The target was a putative transmembrane protein from Pseudomonadota, or possibly one domain of it.

Target sequence: MHTHTFTHPILPERKVRTGFHWSALVFGTLWAFSEGLIAQGGRLAGVDAIAALLVTLDRNATPEVTVAATGLFFVKNVYCGIRASDWLEDALRQAGYRRIP

The binder, a nanobody of 119 residues, began as: QVKLEESGGGLVQAGRSLRLSCAASEHTSGYNYMGWFRQAPGKERESVAVINLGDGKPSYADSVKGRFTISRDNAKKTLYLQMNSLKPEDTAVYYCAALNLKMIGLTSWGQGTQVTVSS

Modelled complex:
Amino acid sequence: MHTHTFTHPILPERKVRTGFHWSALVFGTLWAFSEGLIAQGGRLAGVDAIAALLVTLDRNATPEVTVAATGLFFVKNVYCGIRASDWLEDALRQAGYRRIP
Amino acid sequence: QVKLEESGGGLVQAGRSLRLSCAASEHTSGYNYMGWFRQAPGKERESVAVINLGDGKPSYADSVKGRFTISRDNAKKTLYLQMNSLKPEDTAVYYCAALNLKMIGLTSWGQGTQVTVSS
Repeated sequence: MHTHTFTHPILPERKVRTGFHWSALVFGTLWAFSEGLIAQGGRLAGVDAIAALLVTLDRNATPEVTVAATGLFFVKNVYCGIRASDWLEDALRQAGYRRIP
Repeated sequence: QVKLEESGGGLVQAGRSLRLSCAASEHTSGYNYMGWFRQAPGKERESVAVINLGDGKPSYADSVKGRFTISRDNAKKTLYLQMNSLKPEDTAVYYCAALNLKMIGLTSWGQGTQVTVSS
């Protein structure tokens, strides 16, 4: 397990896991909001809404549509797991944190 | 996210004082730190002072220690920065910020207020 330590001149140290975030994979859009990532959370919620729309328009509960909507949701959550560290580190840098090598 | 509005900036002569205010549009219960940051022309934004909303302990950048005082009014949800003994190098746009170190993406910034210190 690898983490990056971020320091700040006047705020406490923070650590961020590098690489894939399993919590972001499991919780997806909820994970993003739980970290305060409002812009990312909003975009992820938009994907969730598209998946829900697909199922809603499918009056016959077609298995193919269900699989496609489930796949879209899963792919979105994988994307969250991959991008989570970048989003968190960017937020820390905007608050004035610097990474220790 | 909380909406922050700064006020109190202006043009002053070196050696004089200003007090900056930052009004929060609603309660800051979702945040654990508030503070002031500044950005001078051609430089990166730097932290000036922060205050822990839980225990009220302030922390200051070395460049302003002893001259600036951060405080807040719990009843009015207002953050203050008292700036004494101002120097021309203090000239910058001052931003109020609210942070939650456990939810760092929730960081909120004000619009900024210009402080210009002439010699």

The site on the target comprised a loop bearing Ile10 and Leu11, the strand residue Arg14, a helix and loop segment from Phe33 to Ile38, and a helix bearing Ala91, Leu92 and Ala95 that led into a loop with Arg98. Residues are numbered sequentially along each chain, without an antibody numbering scheme. None of these binders was made or assayed; all structures and binding effects are predictions.

The first design carried Ser59Gly in CDR2, the second of the binder's three recognition loops, and by the model it was more likely to bind. The starting nanobody had no reliable placement on the target, whereas this one docked with Gly59 grazing target Ile10. Removing the side chain may have eased a close approach. This design became the parent sequence, the basis for further changes.

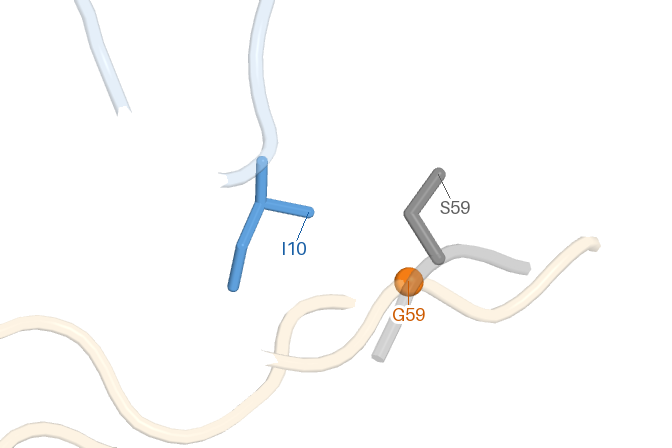
Ser59Gly is shown beside target Ile10, with the old side chain in gray, the new residue in orange and the target in blue. Dashes in these pictures mark polar contacts in a single prediction; only those that persist from model to model count as bonds in the text.

Ile104Leu and Gly105Gln, both in CDR3, left predicted binding about the same. Leu104 kept the isoleucine's contacts with target Ala91, Leu92 and Ala95 and added Tyr97. Gln105 still hydrogen-bonded to the backbone of target Glu35 and also touched Gly36, Leu37 and Leu88. Losses elsewhere, including the backbone bond from binder Leu106 to target Gly36, may have offset these gains. The parent sequence was kept.

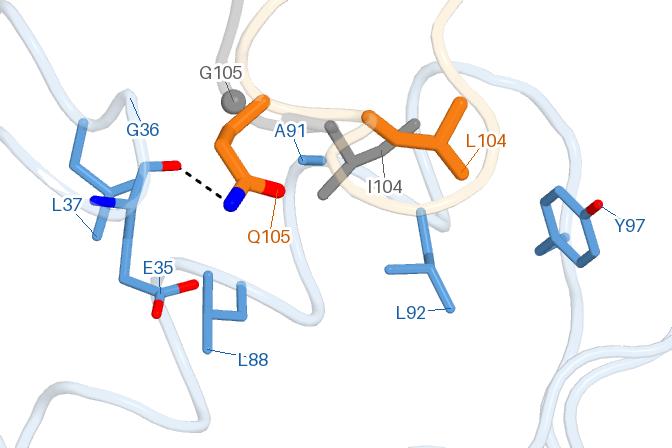
Ile104Leu and Gly105Gln are shown with target Glu35, Gly36, Leu92 and Tyr97.

With Leu101Gly and Ile104Met, the nanobody was predicted to bind more weakly. Binder Leu101 had rested against target Leu11, and Ile104 against the Ala91 helix, but the new complex could not be modelled with confidence. Added loop flexibility or a poorer hydrophobic fit could have been responsible.

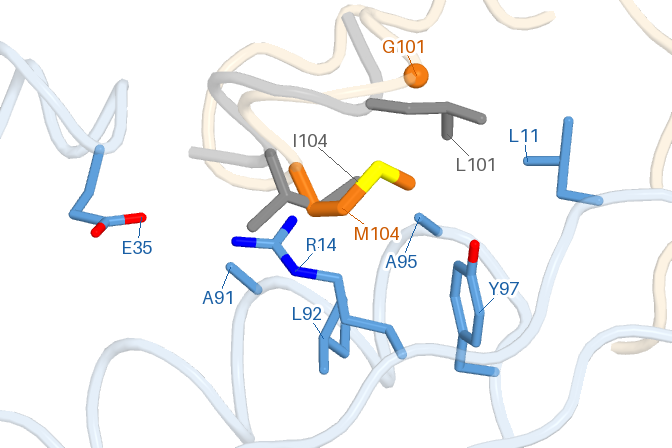
Leu101Gly and Ile104Met appear with target Leu11, Arg14, Leu92 and Ala95.

Gly105Arg made binding far less likely, by the model. The glycine had formed a main-chain hydrogen bond with target Glu35, and with arginine no dependable docking remained. A long, charged side chain was probably hard to accommodate where the backbones met.

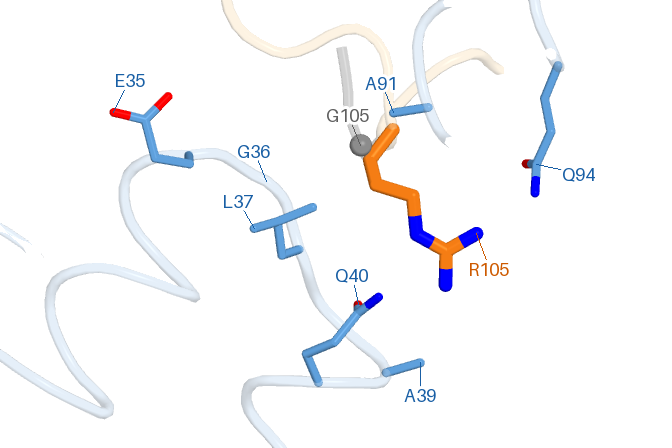
Gly105Arg is drawn with target Glu35, Gly36 and Leu37.

A design combining Tyr33Phe in CDR1 with Ile104Val was predicted to bind more weakly. In the parent sequence, Tyr33 touched target Leu11 and Ile104 lay against the Ala91 helix. The new design had no settled position, so contacts could not distinguish the two changes.

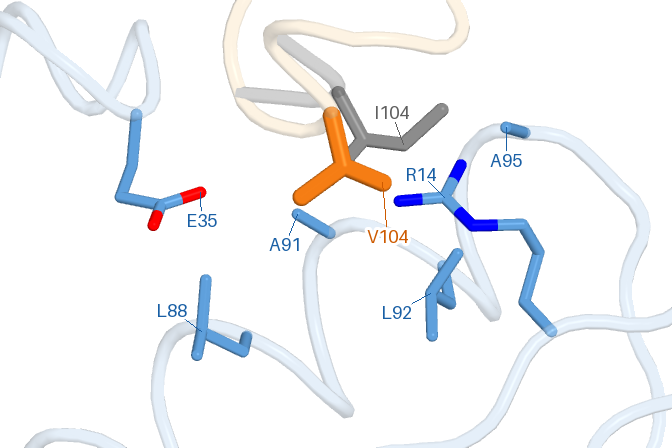
Ile104Val is shown with target Ala91, Leu92 and Ala95.

Tyr33Phe alone made no appreciable difference to predicted binding and was not retained. The ring still met target Leu11, so the hydroxyl appeared dispensable. This implicated Ile104Val in the preceding loss, perhaps because valine, one carbon smaller, covered the helix less well.

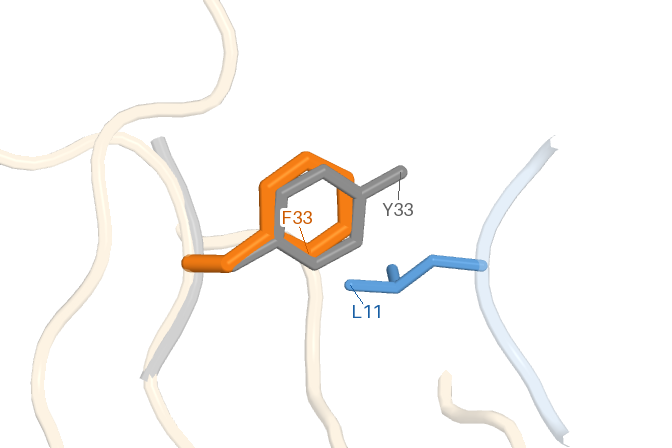
Tyr33Phe appears beside target Leu11.

By the model, Gly59Leu left the nanobody less likely to bind. The light contact with target Ile10 gave way to an uncertain placement, consistent with there being little room for a side chain at binder position 59.

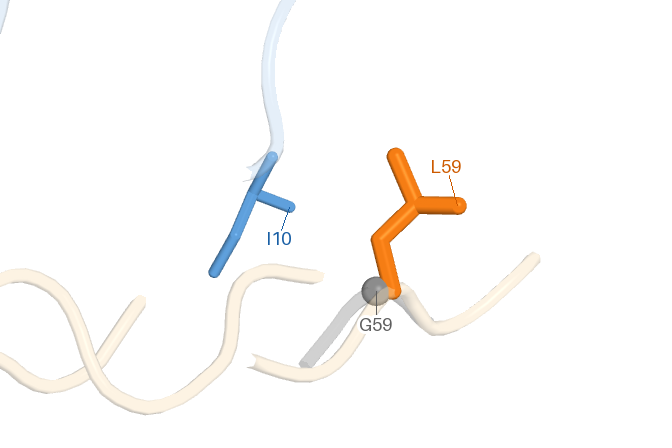
Gly59Leu is drawn beside target Ile10.

The design with Val50Leu, in CDR2, was predicted to bind far more tightly. Valine had reached only target Ile10, while the longer leucine reached Leu11 as well, plausibly burying more of this hydrophobic loop. Binder Phe37 also gained contact with target Gly96, although binder Ser47 lost its hydrogen bond to target His8. Val50Leu joined Ser59Gly in the parent sequence.

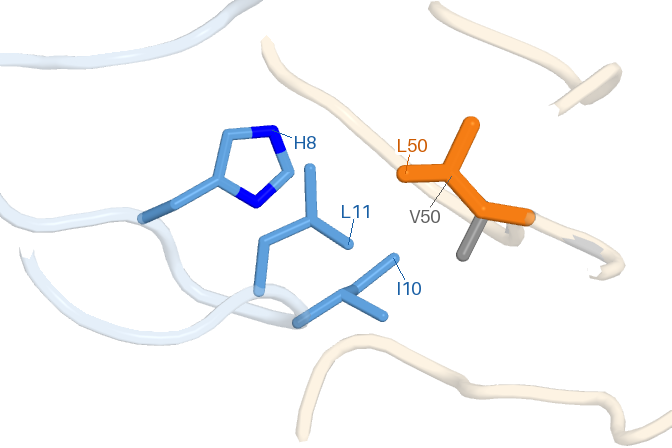
Val50Leu is shown with target His8, Ile10 and Leu11.

Met103His, in CDR3, gave a design that the model found far less likely to bind. Methionine had lain along target Ser34, Glu35 and Gly36, whereas histidine only hydrogen-bonded to the Ser34 backbone. Binder Ile104 lost its backbone bond to target Glu35, and binder Phe37 and Leu99 lost packing. A rigid polar ring apparently substituted poorly for the flexible nonpolar chain.

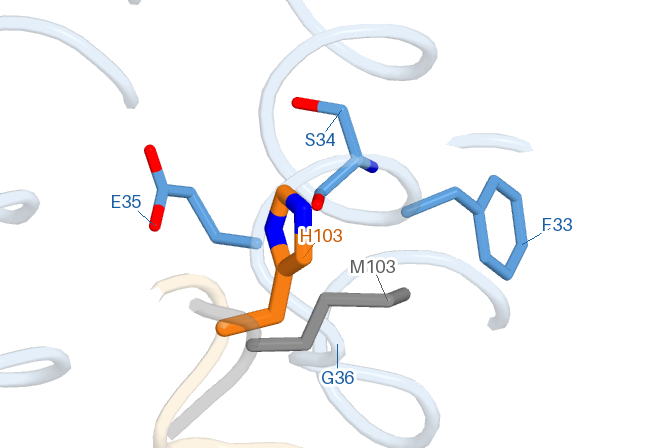
Met103His appears with target Phe33, Ser34, Glu35 and Gly36.

Much weaker binding was predicted for Gly105Trp. Where glycine had bonded to the backbone of target Glu35, tryptophan yielded no convincing complex. Glutamine had been tolerated alongside Ile104Leu, so the position seemed to admit some side chains but not the largest.

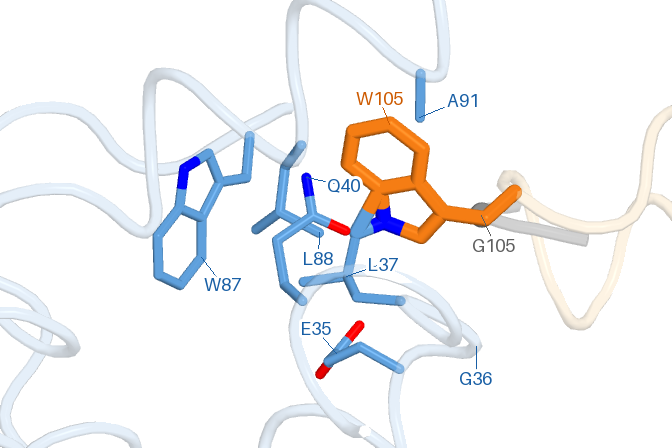
Gly105Trp is drawn with target Glu35, Leu37, Trp87 and Leu88.

Together, Leu101Asp and Met103Thr made binding less likely, by the model. Asp101 preserved the backbone hydrogen bond to target Arg14 but lost Leu11, and Thr103 kept only target Glu35 among the methionine's partners. The backbone bond from binder Ile104 to Glu35 also disappeared. Either polar replacement might have loosened the loop.

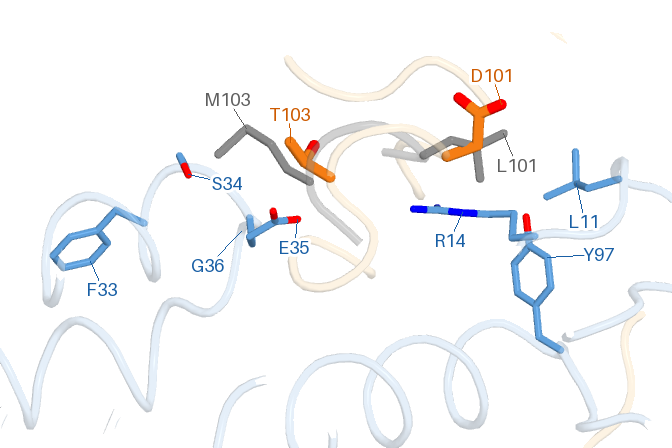
Leu101Asp and Met103Thr are shown with target Leu11, Arg14 and Glu35.

The design bearing Leu99Tyr and Ile104Phe was predicted to bind far more weakly. Tyr99 only brushed target Ala95, against which leucine had packed. Phe104 gave up target Ala91 and Ala95 for Arg14, Glu35 and Leu88, while binder Tyr33, Met103 and Leu106 each lost contact with a partner. One or both rings may have displaced CDR3.

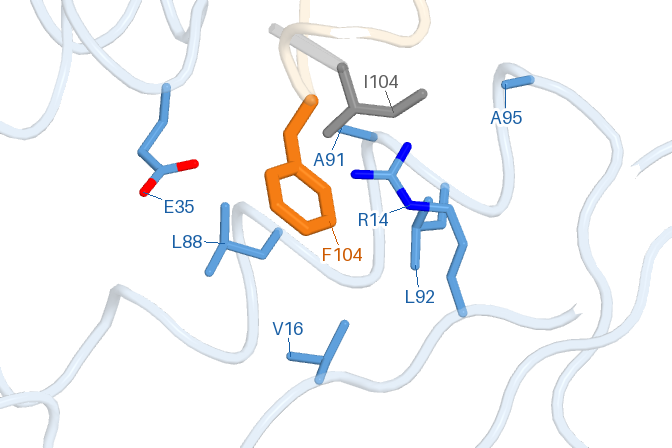
Ile104Phe appears with target Arg14, Glu35, Leu88 and Leu92.

Predicted binding was essentially unchanged by Leu101Ile, and the parent sequence stood. Isoleucine kept the backbone bond to target Arg14 but no longer touched Leu11, and binder Leu99 lost its packing against target Ala95. Neither nonpolar contact therefore seemed essential.

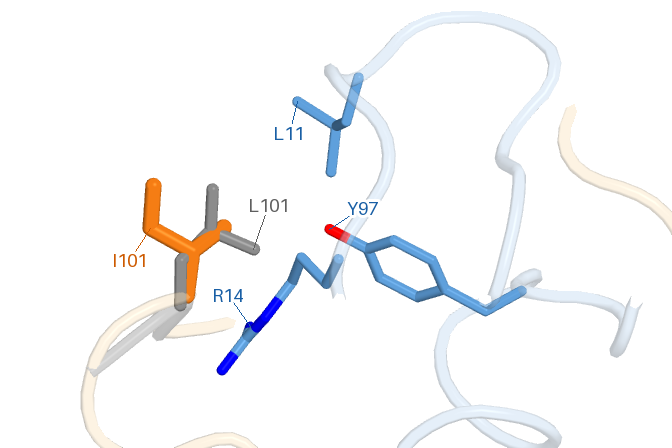
Leu101Ile is drawn with target Leu11, Arg14 and Tyr97.

Gly59Tyr with Met103Leu was far less likely to bind, by the model. Gly59 had sat close to target Ile10 and Met103 along target Ser34 to Gly36, but this design could not be placed reliably. Crowding at position 59 would agree with the Gly59Leu result, although Met103Leu may have contributed.

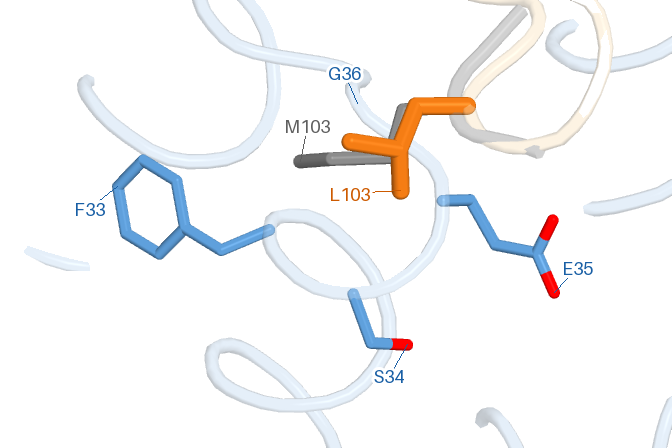
Met103Leu is shown with target Phe33, Ser34, Glu35 and Gly36.

On its own, Ile104Leu was predicted to weaken binding. Leucine retained target Ala91 and Leu92 but lost Ala95 and the backbone bond to Glu35, suggesting that side-chain branching mattered. Its earlier, neutral appearance had been with Gly105Gln and before Val50Leu, so the effect may depend on context.

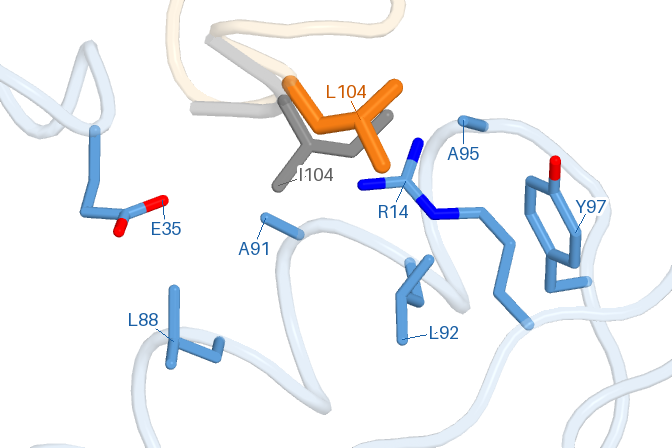
Ile104Leu appears with target Glu35, Ala91, Leu92 and Ala95.

Leu50Arg made the nanobody far less likely to bind, by the model. Leucine had covered target Ile10 and Leu11, and arginine gave no trustworthy docking. These nonpolar partners presumably offered nothing to compensate for burying a charge.

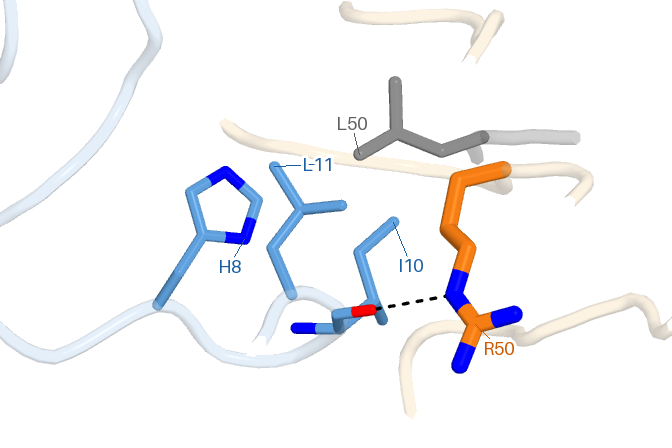
Leu50Arg is drawn with target His8, Ile10 and Leu11.

A design with Tyr33Asn and Thr107Ile was predicted to bind more tightly. Asn33 lost the tyrosine's contact with target Leu11 and found no steady replacement. Ile107, in CDR3, skimmed target Gln94 and Ala95 as threonine had, but no longer reached Ala91. Packing was also lost elsewhere, so the contacts did not explain the gain, and neither change could be credited alone. Both entered the parent sequence.

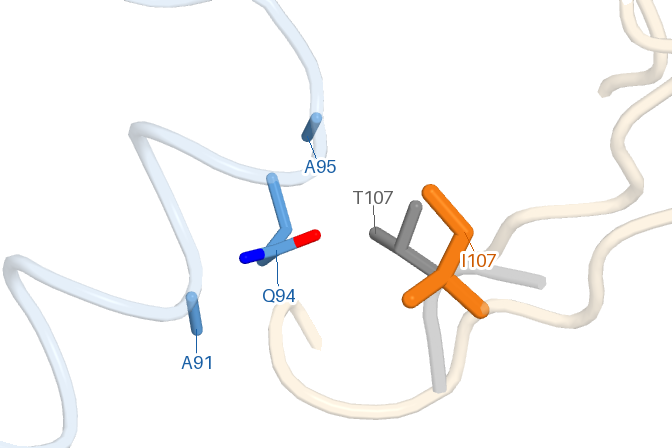
Thr107Ile is shown with target Ala91, Gln94 and Ala95.

Leu50Val and Gly59Ser, which restored the starting residues at these positions, gave far weaker predicted binding. Yet Val50 still touched target Ile10 and Leu11, Ser59 lay against Ile10, and binder Met103 and Ile107 gained contacts. The contacts did not account for the loss, but it agreed with the earlier gains from the opposite changes.

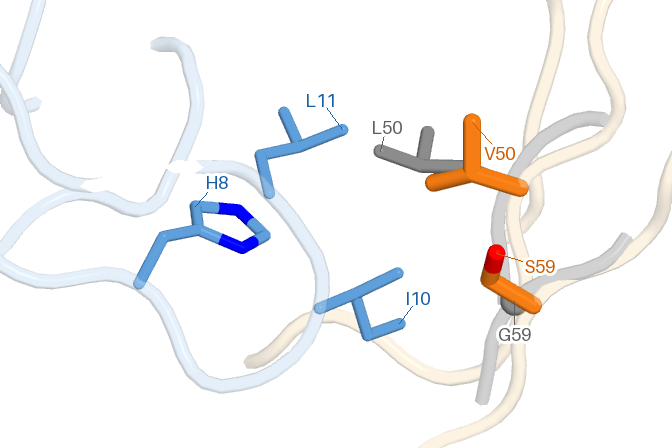
Leu50Val and Gly59Ser appear with target His8, Ile10 and Leu11.

With Leu50Ser and Gly59Phe, binding was far less likely, by the model. Both original residues had faced target Ile10, and no well-defined complex survived their replacement. Serine may have covered too little hydrophobic surface, and phenylalanine may have crowded the loop, but their effects were not separated.

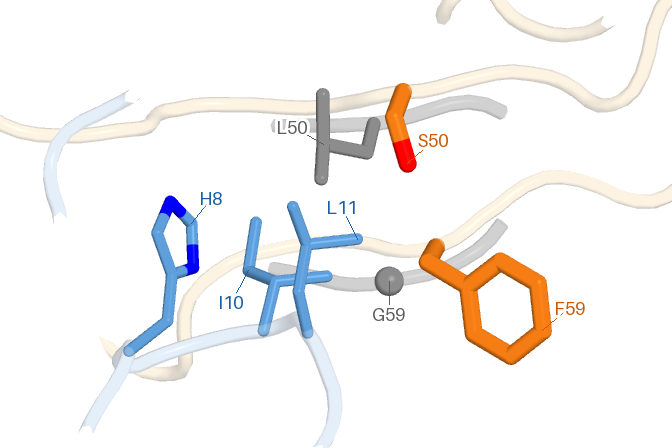
Leu50Ser and Gly59Phe are drawn with target His8, Ile10 and Leu11.

The best design overall carried Tyr33Asn, Val50Leu, Ser59Gly and Thr107Ile. It was predicted to bind far more tightly than the starting nanobody, and its interface was modelled with confidence.

Final sequence: QVKLEESGGGLVQAGRSLRLSCAASEHTSGYNNMGWFRQAPGKERESVALINLGDGKPGYADSVKGRFTISRDNAKKTLYLQMNSLKPEDTAVYYCAALNLKMIGLISWGQGTQVTVSS

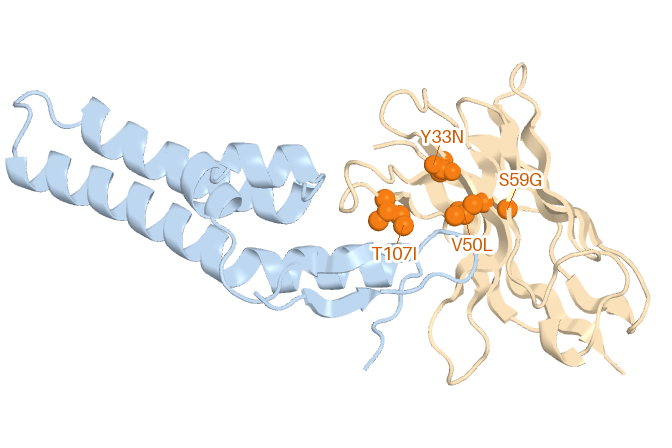
The whole final complex is shown with the target in pale blue, the binder in pale orange and the side chains that differ from the start as orange spheres.

For this target, the predictions favored well-fitted aliphatic side chains supported by backbone hydrogen bonds. Against target Ile10 and Leu11, they preferred leucine at binder position 50 and glycine at 59. In CDR3 they favored methionine at 103, along target Ser34 and Gly36, and isoleucine at 104, against target Ala91, Leu92 and Ala95. The backbone of binder residues 104 to 106 paired with that of target Glu35 and Gly36, and Leu106 also covered target Ile38. Binder position 101 accepted leucine or isoleucine, each keeping a backbone bond to target Arg14. Binder Asn33 and Ile107 were favored as a pair.

Framework residues, which were never varied, completed the modelled interface: binder Phe37 met target Ala95, while a salt bridge from binder Glu44 and a backbone bond from Arg45 held target Arg98. The predictions argued against arginine at binder position 50, bulk at 59, histidine at 103, and arginine or tryptophan at 105, and they mostly disfavored designs that replaced Ile104, even with another hydrophobic residue.